User: The target is the HNH endonuclease signature motif containing protein from Brevibacillus brevis.

Target sequence: MTPYFGKTPAGGSLTVFAPDKILLNRKAFGYPYYKDPISQQIMPEPETTTWTKVHKDYRVPWTEKERSAYKDWYRKQYKTNFDFLGYDIHHIRPRAYGGSNDPKNLIPIPRDFHKSTVSPWFTGYGAGDNPCTDEETE

Starting binder sequence: MSEEEAREFLRRNYSMLYDLYRHYYYLYSSSPYSSSSYSFFSSLSSSTLRDLARELYKLFKEAKKEEGKVPGKEVFKIILKYVEEERRRRQ

Backbone model:
Amino acid sequence: MTPYFGKTPAGGSLTVFAPDKILLNRKAFGYPYYKDPISQQIMPEPETTTWTKVHKDYRVPWTEKERSAYKDWYRKQYKTNFDFLGYDIHHIRPRAYGGSNDPKNLIPIPRDFHKSTVSPWFTGYGAGDNPCTDEETE
Amino acid sequence: MSEEEAREFLRRNYSMLYDLYRHYYYLYSSSPYSSSSYSFFSSLSSSTLRDLARELYKLFKEAKKEEGKVPGKEVFKIILKYVEEERRRRQ
């Protein structure tokens, strides 16, 4: 049986960025490049393999307050009434690696794409063990 | 590589591989009769998908040993090879 490979719901643009070179994680999976069709923002690959994990207590808070502020900023910035239904607000540099809530570090992506592809790619991030983190299986 | 491993490899990379193939196909192909390019993964047999996954995985593993990046054009050439082999089989 040929597997059915679903498409990302909101990434339905046929002009999704196709890079000259594809960044691979430690498991040899290609980075899931993505372009937000509203903002034209590209979800860039990590610029280095050396981001270190940050202790939970030092990660930026990410609550409904922060989410609402970003949604309001996004709608004003891009002159849209986008309601984010079915989307997650993804940290391009994840909070676990010290990513901030600066809007430049945030991008809306389809929720299924986030869970099935983007988050799993980061489980293979990095070049080796990091002395700031000891819980690779969490 | 087992069939299960091949399916997981393709599943994890599907969006990137699909978009990459479409981009290079439009760049290098001027053929108006190539309508099958829009759904090529869904039209490939299980054995072809397995063989494609194995060859791409080998390329990706070799790239990981050097700089951790693989040229998109090389990925395209491999995908196109298997698509054209499948097309020839149908004739």

Expert: All structures and binding outcomes here are predictions from modeled interfaces, not measurements.

User: The first mutant changes serine 15 to histidine in the binder's first helix, where serine only grazes target Phe113. Which way does binding move?

Expert: Predicted binding improves, and this mutant becomes the current lead. His15 packs against target Phe113, probably because its ring spans a gap that serine is too short to fill.

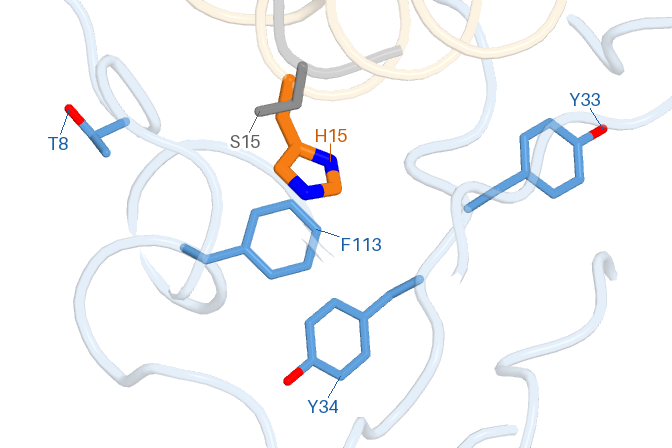
Serine 15 to histidine near target Tyr33, Tyr34 and Phe113, with the old side chain gray, the new one orange and target residues blue. These views use one predicted model apiece and draw its polar contacts as dashes; only those that persist from model to model count as bonds in the text.

User: How does phenylalanine 60 to isoleucine rank against the current lead? This third-helix residue rests on target Leu24 and Ala28.

Expert: The lead is predicted to bind far more strongly. The mutant has no reliable docked position, which suggests that a shorter, branched side chain cannot replace the broad ring on this hydrophobic patch.

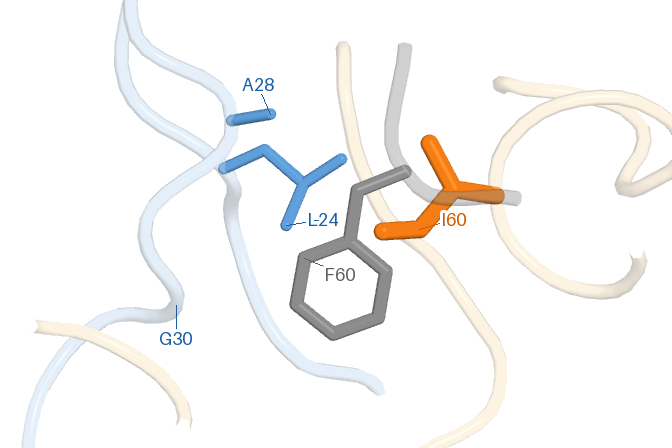
Phenylalanine 60 to isoleucine, with target Leu24, Ala28 and Gly30.

User: Does glutamate 8 to alanine cost affinity? The glutamate, in the first helix, brushes target Phe29.

Expert: No, predicted affinity is about the same, so the lead stays. Ala8 makes no lasting contact, and binder Arg12 loses its hold on target Ser116 and Pro120. The glutamate seems to contribute little.

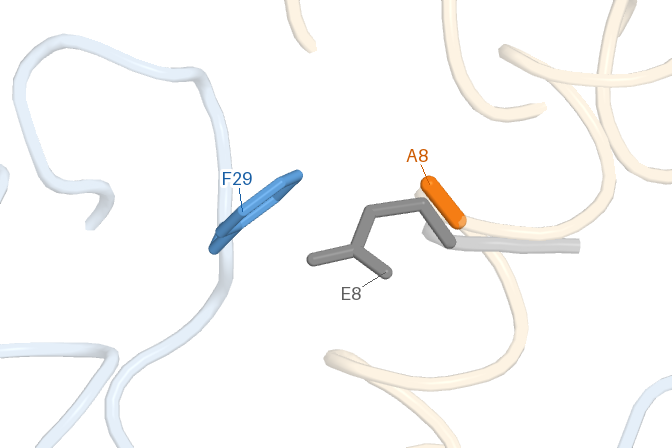
Glutamate 8 to alanine, with target Phe29.

User: What happens with serine 46 to valine plus leucine 49 to glycine, in the third helix? Ser46 skims target Met1, and Leu49 has no stable contact.

Expert: Predicted binding hardly moves, and neither substitution is kept. Val46 and the binder's Arg7 and Leu10 pack on target Tyr4, which Gly49 grazes. Binder Arg22 and His23 leave target Val16, so gains and losses may cancel.

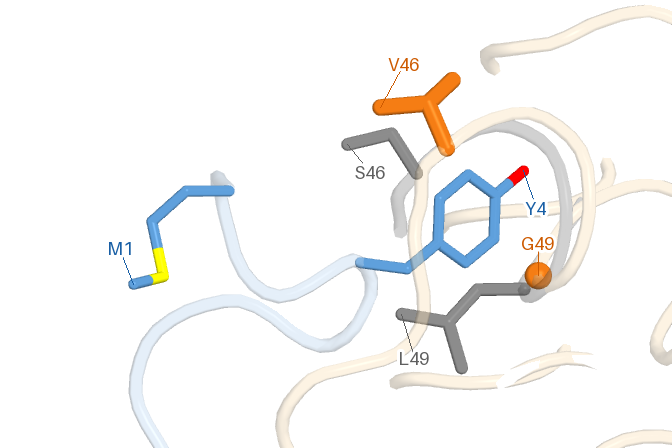
Serine 46 to valine and leucine 49 to glycine, with target Met1 and Tyr4.

User: Third-helix Glu67 forms a salt bridge with target Lys21. Which binds more strongly, glutamate 67 to alanine or the lead?

Expert: The lead, by prediction. Ala67 has no steady contact, and the binder shifts on the target. The charge pair probably helps position this version of the binder.

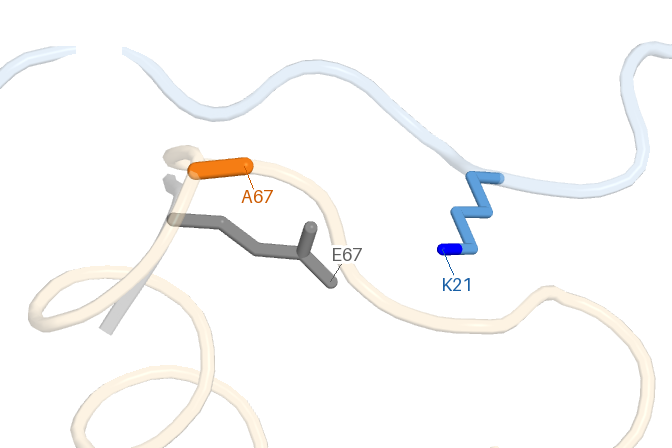
Glutamate 67 to alanine, with target Lys21.

User: Is affinity lower with tyrosine 14 to valine? This first-helix ring lies against target Tyr4.

Expert: No, computed affinity is about level, and the lead is unchanged. Val14 packs on target Phe5 instead, while binder His15 reaches target Pro9. A medium-sized hydrophobic side chain appears sufficient here.

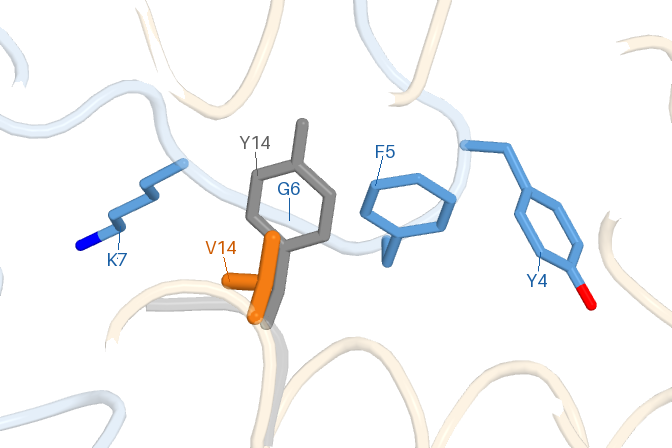
Tyrosine 14 to valine, with target Tyr4, Phe5, Gly6 and Lys7.

User: Next come histidine 15 to serine and leucine 20 to phenylalanine, both in the first helix. His15 contacts target Phe113, and Leu20 contacts target Ala18 and Ile22. How does binding respond?

Expert: Predicted binding deteriorates sharply, so both are dropped. Ser15 only skims target Tyr4 and Phe113, Phe20 adds target Pro19 to leucine's contacts, and the binder shifts. Losing histidine probably hurts, and the bulkier Phe20 may add crowding.

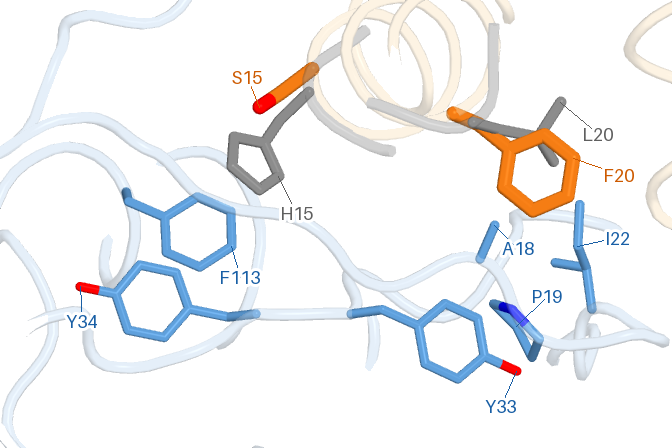
Histidine 15 to serine and leucine 20 to phenylalanine, with target Ala18, Pro19, Ile22 and Phe113.

User: How does arginine 54 to glutamate with lysine 69 to tyrosine rank? Third-helix Arg54 has no steady target contact. Lys69, in the binder's strand, lies along target Lys21, Ile22 and Leu23 and forms a salt bridge with target Glu45.

Expert: The mutant appears stronger in the prediction and becomes the current lead. Tyr69 keeps that packing and both packs on and hydrogen-bonds to target Glu45, while Glu54 makes no lasting contact. The ring's broader surface is a plausible cause, though the substitutions are not separated. Binder Glu67 loses its salt bridge, so that pairing seems dispensable here.

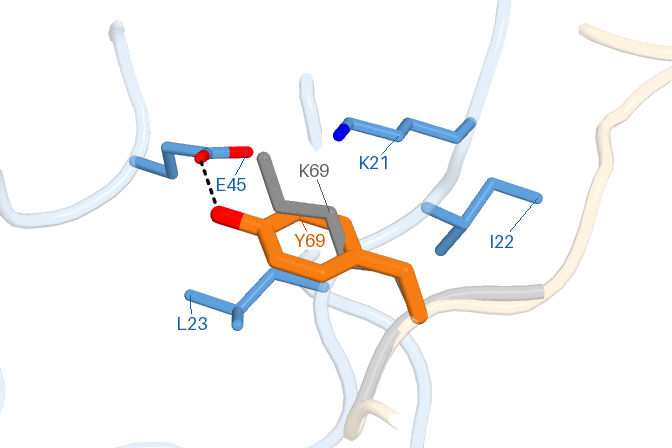
Lysine 69 to tyrosine, with target Lys21, Ile22, Leu23 and Glu45.

User: Binder Tyr14 now sits on target Phe5. Does tyrosine 14 to alanine retain less affinity?

Expert: Yes, it is predicted to retain less and is set aside. Ala14 still meets target Phe5, but binder Lys64 loses its hydrogen bond to the target's Leu24 backbone. Since valine was tolerated, alanine may offer too little hydrophobic surface.

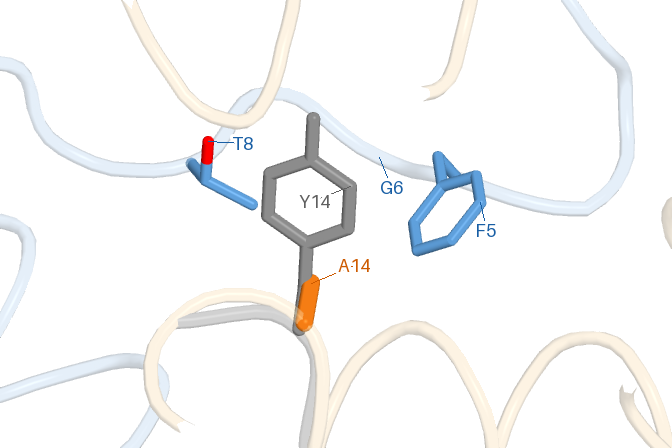
Tyrosine 14 to alanine, with target Phe5, Gly6 and Thr8.

User: What about leucine 20 to isoleucine with phenylalanine 60 to valine? Leu20 touches target Ala18 and Ile22, and Phe60 covers target Leu24 and Ala28.

Expert: Computed binding falls steeply, so the lead stands. Ile20 keeps only target Ile22, while Val60 still reaches both of the ring's partners. The earlier isoleucine result makes the lost ring a suspect, but Ile20 may share the blame.

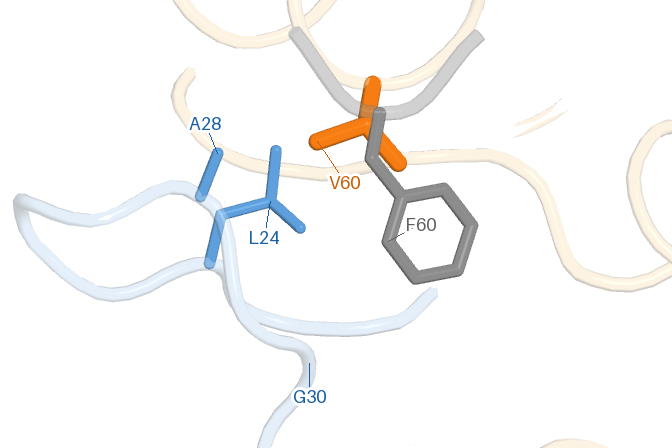
Phenylalanine 60 to valine, with target Leu24, Ala28 and Gly30.

User: Gly68, in the loop before the binder's strand, forms a backbone hydrogen bond with target Leu24. How does glycine 68 to glutamate compare with the lead?

Expert: The lead is predicted to be far stronger. Glu68 keeps that bond and reaches target Thr49, but binder Lys64 and Arg12 lose hydrogen bonds to the target's backbone. The loop may need a conformation that glycine adopts more easily than other residues.

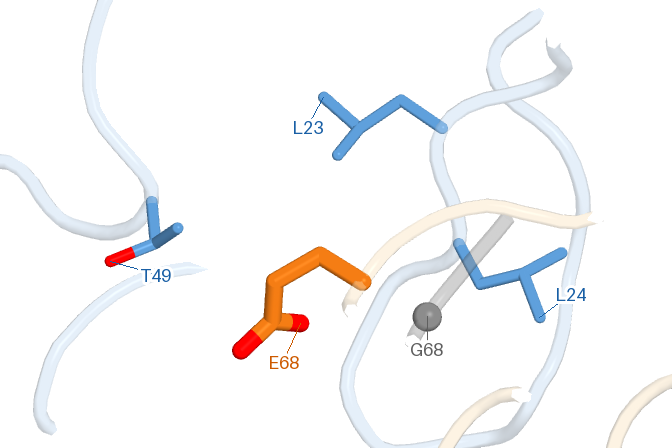
Glycine 68 to glutamate, with target Leu23, Leu24 and Thr49.

User: Do histidine 15 to tyrosine and leucine 20 to valine reduce affinity? His15 lies on target Pro9 and Phe113, and Leu20 on target Ala18 and Ile22.

Expert: No, predicted affinity rises, and this pair joins the current lead. Tyr15 packs on target Leu14, Phe113 and Thr117, while Val20 only brushes leucine's former partners. The larger ring may fill its site better, although neither substitution is tested alone.

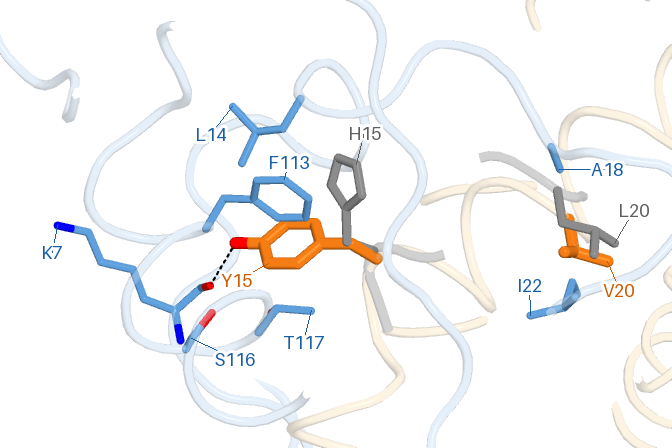
Histidine 15 to tyrosine and leucine 20 to valine, with target Leu14, Ala18, Ile22, Phe113 and Thr117.

User: Which way does binding go with methionine 16 to isoleucine and lysine 64 to leucine? First-helix Met16 touches target Ile22, and third-helix Lys64 packs on target Leu24 and hydrogen-bonds to its backbone.

Expert: Neither way, in the prediction, so the lead remains. Ile16 adds target Gly30 and Tyr33, and Leu64 trades the hydrogen bond for packing on target Ala28. The binder shifts and its Phe9 leaves target Phe29, so the new packing may only offset losses.

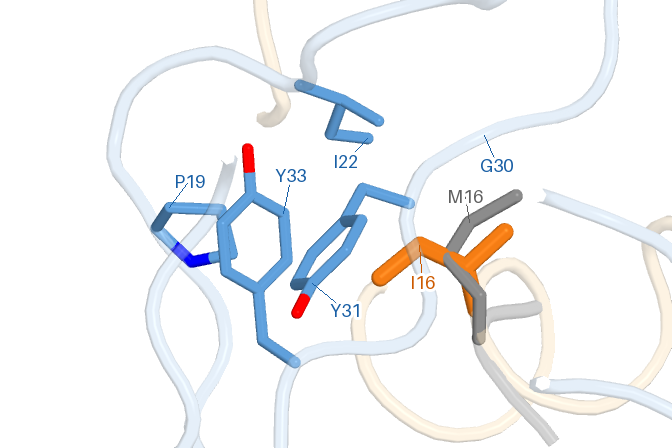
Methionine 16 to isoleucine, with target Ile22, Gly30 and Tyr33.

User: How does tyrosine 14 to alanine with aspartate 19 to alanine rank? These first-helix residues contact target Phe5 and Thr15, respectively.

Expert: Mutant and lead look equivalent in the model, and the lead is kept. Ala14 meets target Pro3, Ala19 meets target Val16, and binder Arg22 gains a hydrogen bond to the target's Leu14 backbone. Ala19 may compensate for the missing ring.

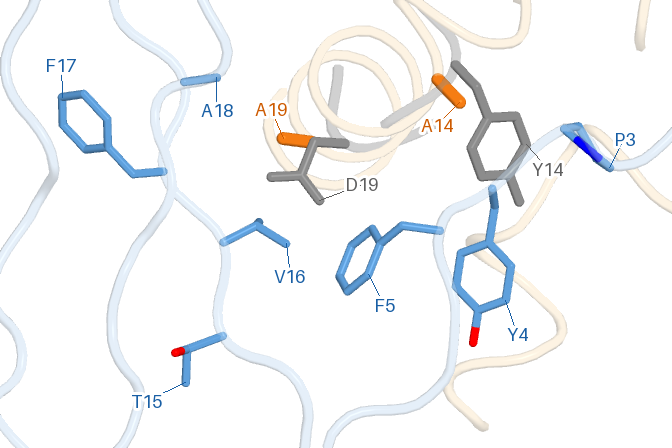
Aspartate 19 to alanine and tyrosine 14 to alanine, with target Pro3, Phe5, Thr15 and Val16.

User: Is affinity lost with tyrosine 15 to serine and tyrosine 69 to lysine? Tyr15 contacts target Leu14, Phe113 and Thr117, while Tyr69 covers target Lys21 through Leu23 and hydrogen-bonds to target Glu45.

Expert: Yes, predicted affinity drops, and both tyrosines stay. Ser15 keeps only target Phe113, and Lys69 restores the salt bridge to target Glu45. This fits a preference for rings without showing which position matters more.

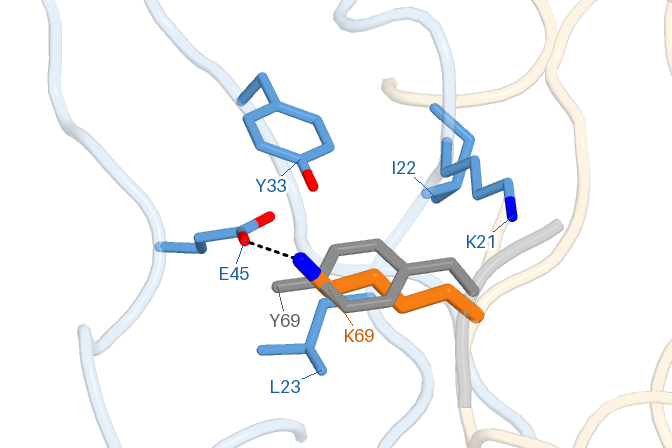
Tyrosine 69 to lysine, with target Lys21, Ile22, Leu23 and Glu45.

User: How does binding change with aspartate 19 to phenylalanine and valine 70 to tyrosine? Asp19 touches target Thr15. Val70, in the strand, packs on target Ile22 and Leu24 and shares a backbone hydrogen bond with that isoleucine.

Expert: Modeled binding deteriorates greatly, so neither is adopted. The binder shifts, and Phe19 merely grazes target residues such as Phe5 and Tyr33. Tyr70 keeps the backbone bond but loses valine's packing. Either ring could be too bulky for its site.

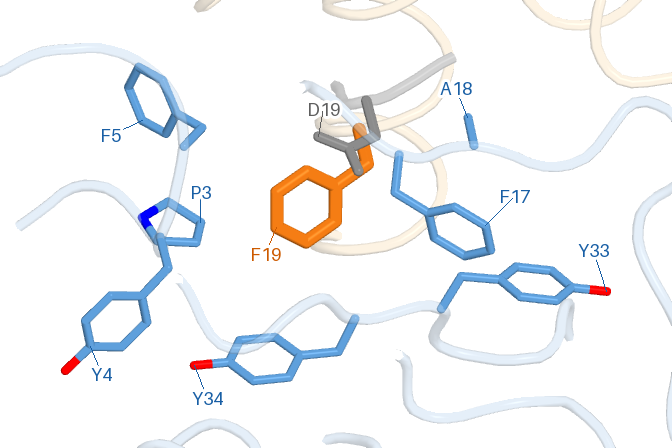
Aspartate 19 to phenylalanine, with target Phe5, Phe17, Ala18 and Tyr33.

User: Binder Tyr14 still rests on target Phe5. How does tyrosine 14 to alanine alone rank against this lead?

Expert: The lead is predicted to bind more strongly. Ala14 still touches target Phe5, but binder Leu49 leaves target Pro3. This supports the idea that alanine is too small here and that Ala19 compensated earlier.

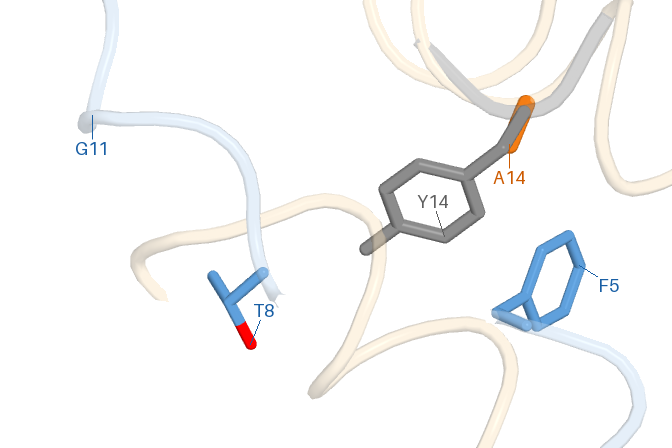
Tyrosine 14 to alanine, with target Phe5, Thr8 and Gly11.

User: Do leucine 10 to tryptophan and glycine 68 to isoleucine leave less affinity? First-helix Leu10 packs on target Tyr4 and Phe5, and Gly68 has its backbone bond to target Leu24.

Expert: Yes, far less by prediction, so the lead holds. Trp10 keeps only target Tyr4. Ile68 retains the backbone bond and adds target Leu23, but binder Lys64 again loses its hydrogen bond. That echoes the glutamate result and may reflect loop strain, though tryptophan could also hurt.

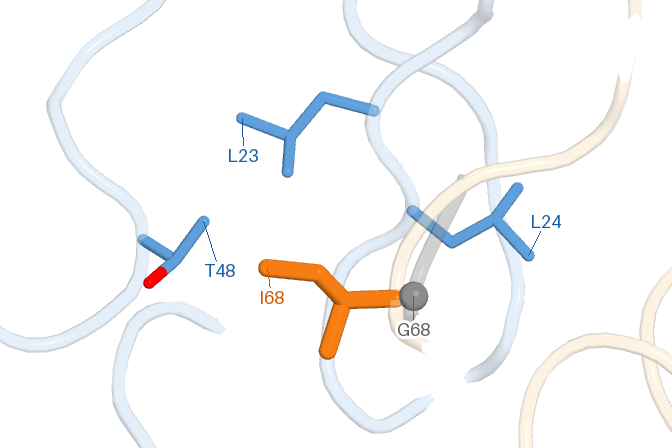
Glycine 68 to isoleucine, with target Leu23, Leu24 and Thr48.

User: What is the effect of methionine 16 to valine with aspartate 19 to proline? The old residues contact target Ile22 and Thr15, respectively.

Expert: Predicted binding weakens, and the pair is discarded. Val16 packs on target Ile22 and Gly30, and Pro19 on target Val16, while binder Arg12 loses target Ser116 and Pro120. Proline and valine both favor helices less than the residues they replace, so either may disturb the first helix.

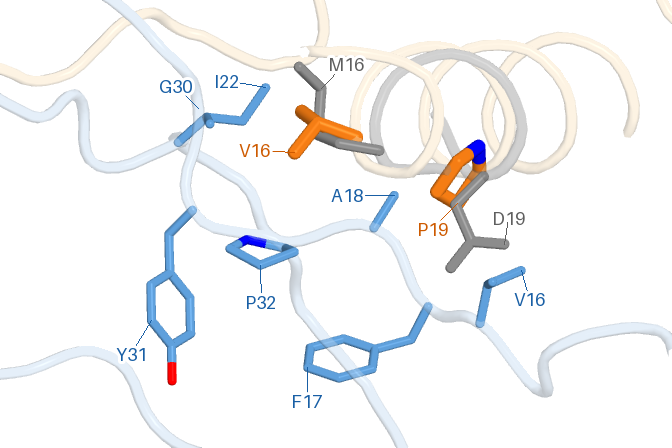
Aspartate 19 to proline and methionine 16 to valine, with target Val16, Ile22 and Gly30.

User: Which design is best overall, and what does this target want?

Expert: The best carries serine 15 to tyrosine, leucine 20 to valine, arginine 54 to glutamate and lysine 69 to tyrosine. It is predicted to bind far better than the start, with a confidently modeled interface.

Final binder sequence: MSEEEAREFLRRNYYMLYDVYRHYYYLYSSSPYSSSSYSFFSSLSSSTLRDLAEELYKLFKEAKKEEGYVPGKEVFKIILKYVEEERRRRQ

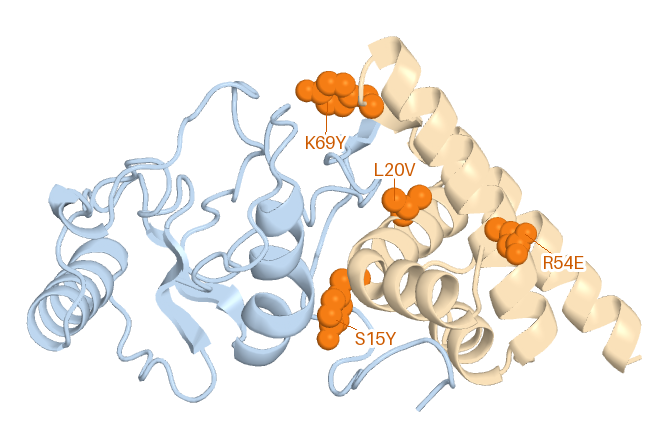
The final complex, with the target pale blue, the binder pale orange and side chains that differ from the start as orange spheres.

The predictions favor a ring at binder position 15 against target Phe113, and binder Phe60 over target Leu24 and Ala28. Binder position 14 needs more than alanine beside target Phe5, with valine sufficing in an earlier lead.

They also favor backbone pairing of binder Gly68, Val70 and Gly72 with target Leu24, Ile22 and Asp20, with binder Tyr69 reaching target Glu45. Tyr69, like Tyr15, Val20 and Glu54, arrives in a paired substitution, so its own share is uncertain.

The predictions most clearly discourage adding a side chain at binder position 68 or replacing the ring at 60 with a smaller, branched group. Mutants with rings at binder positions 10, 19, 20 or 70, or proline at 19, also fare poorly, though each carries a second substitution that could be responsible.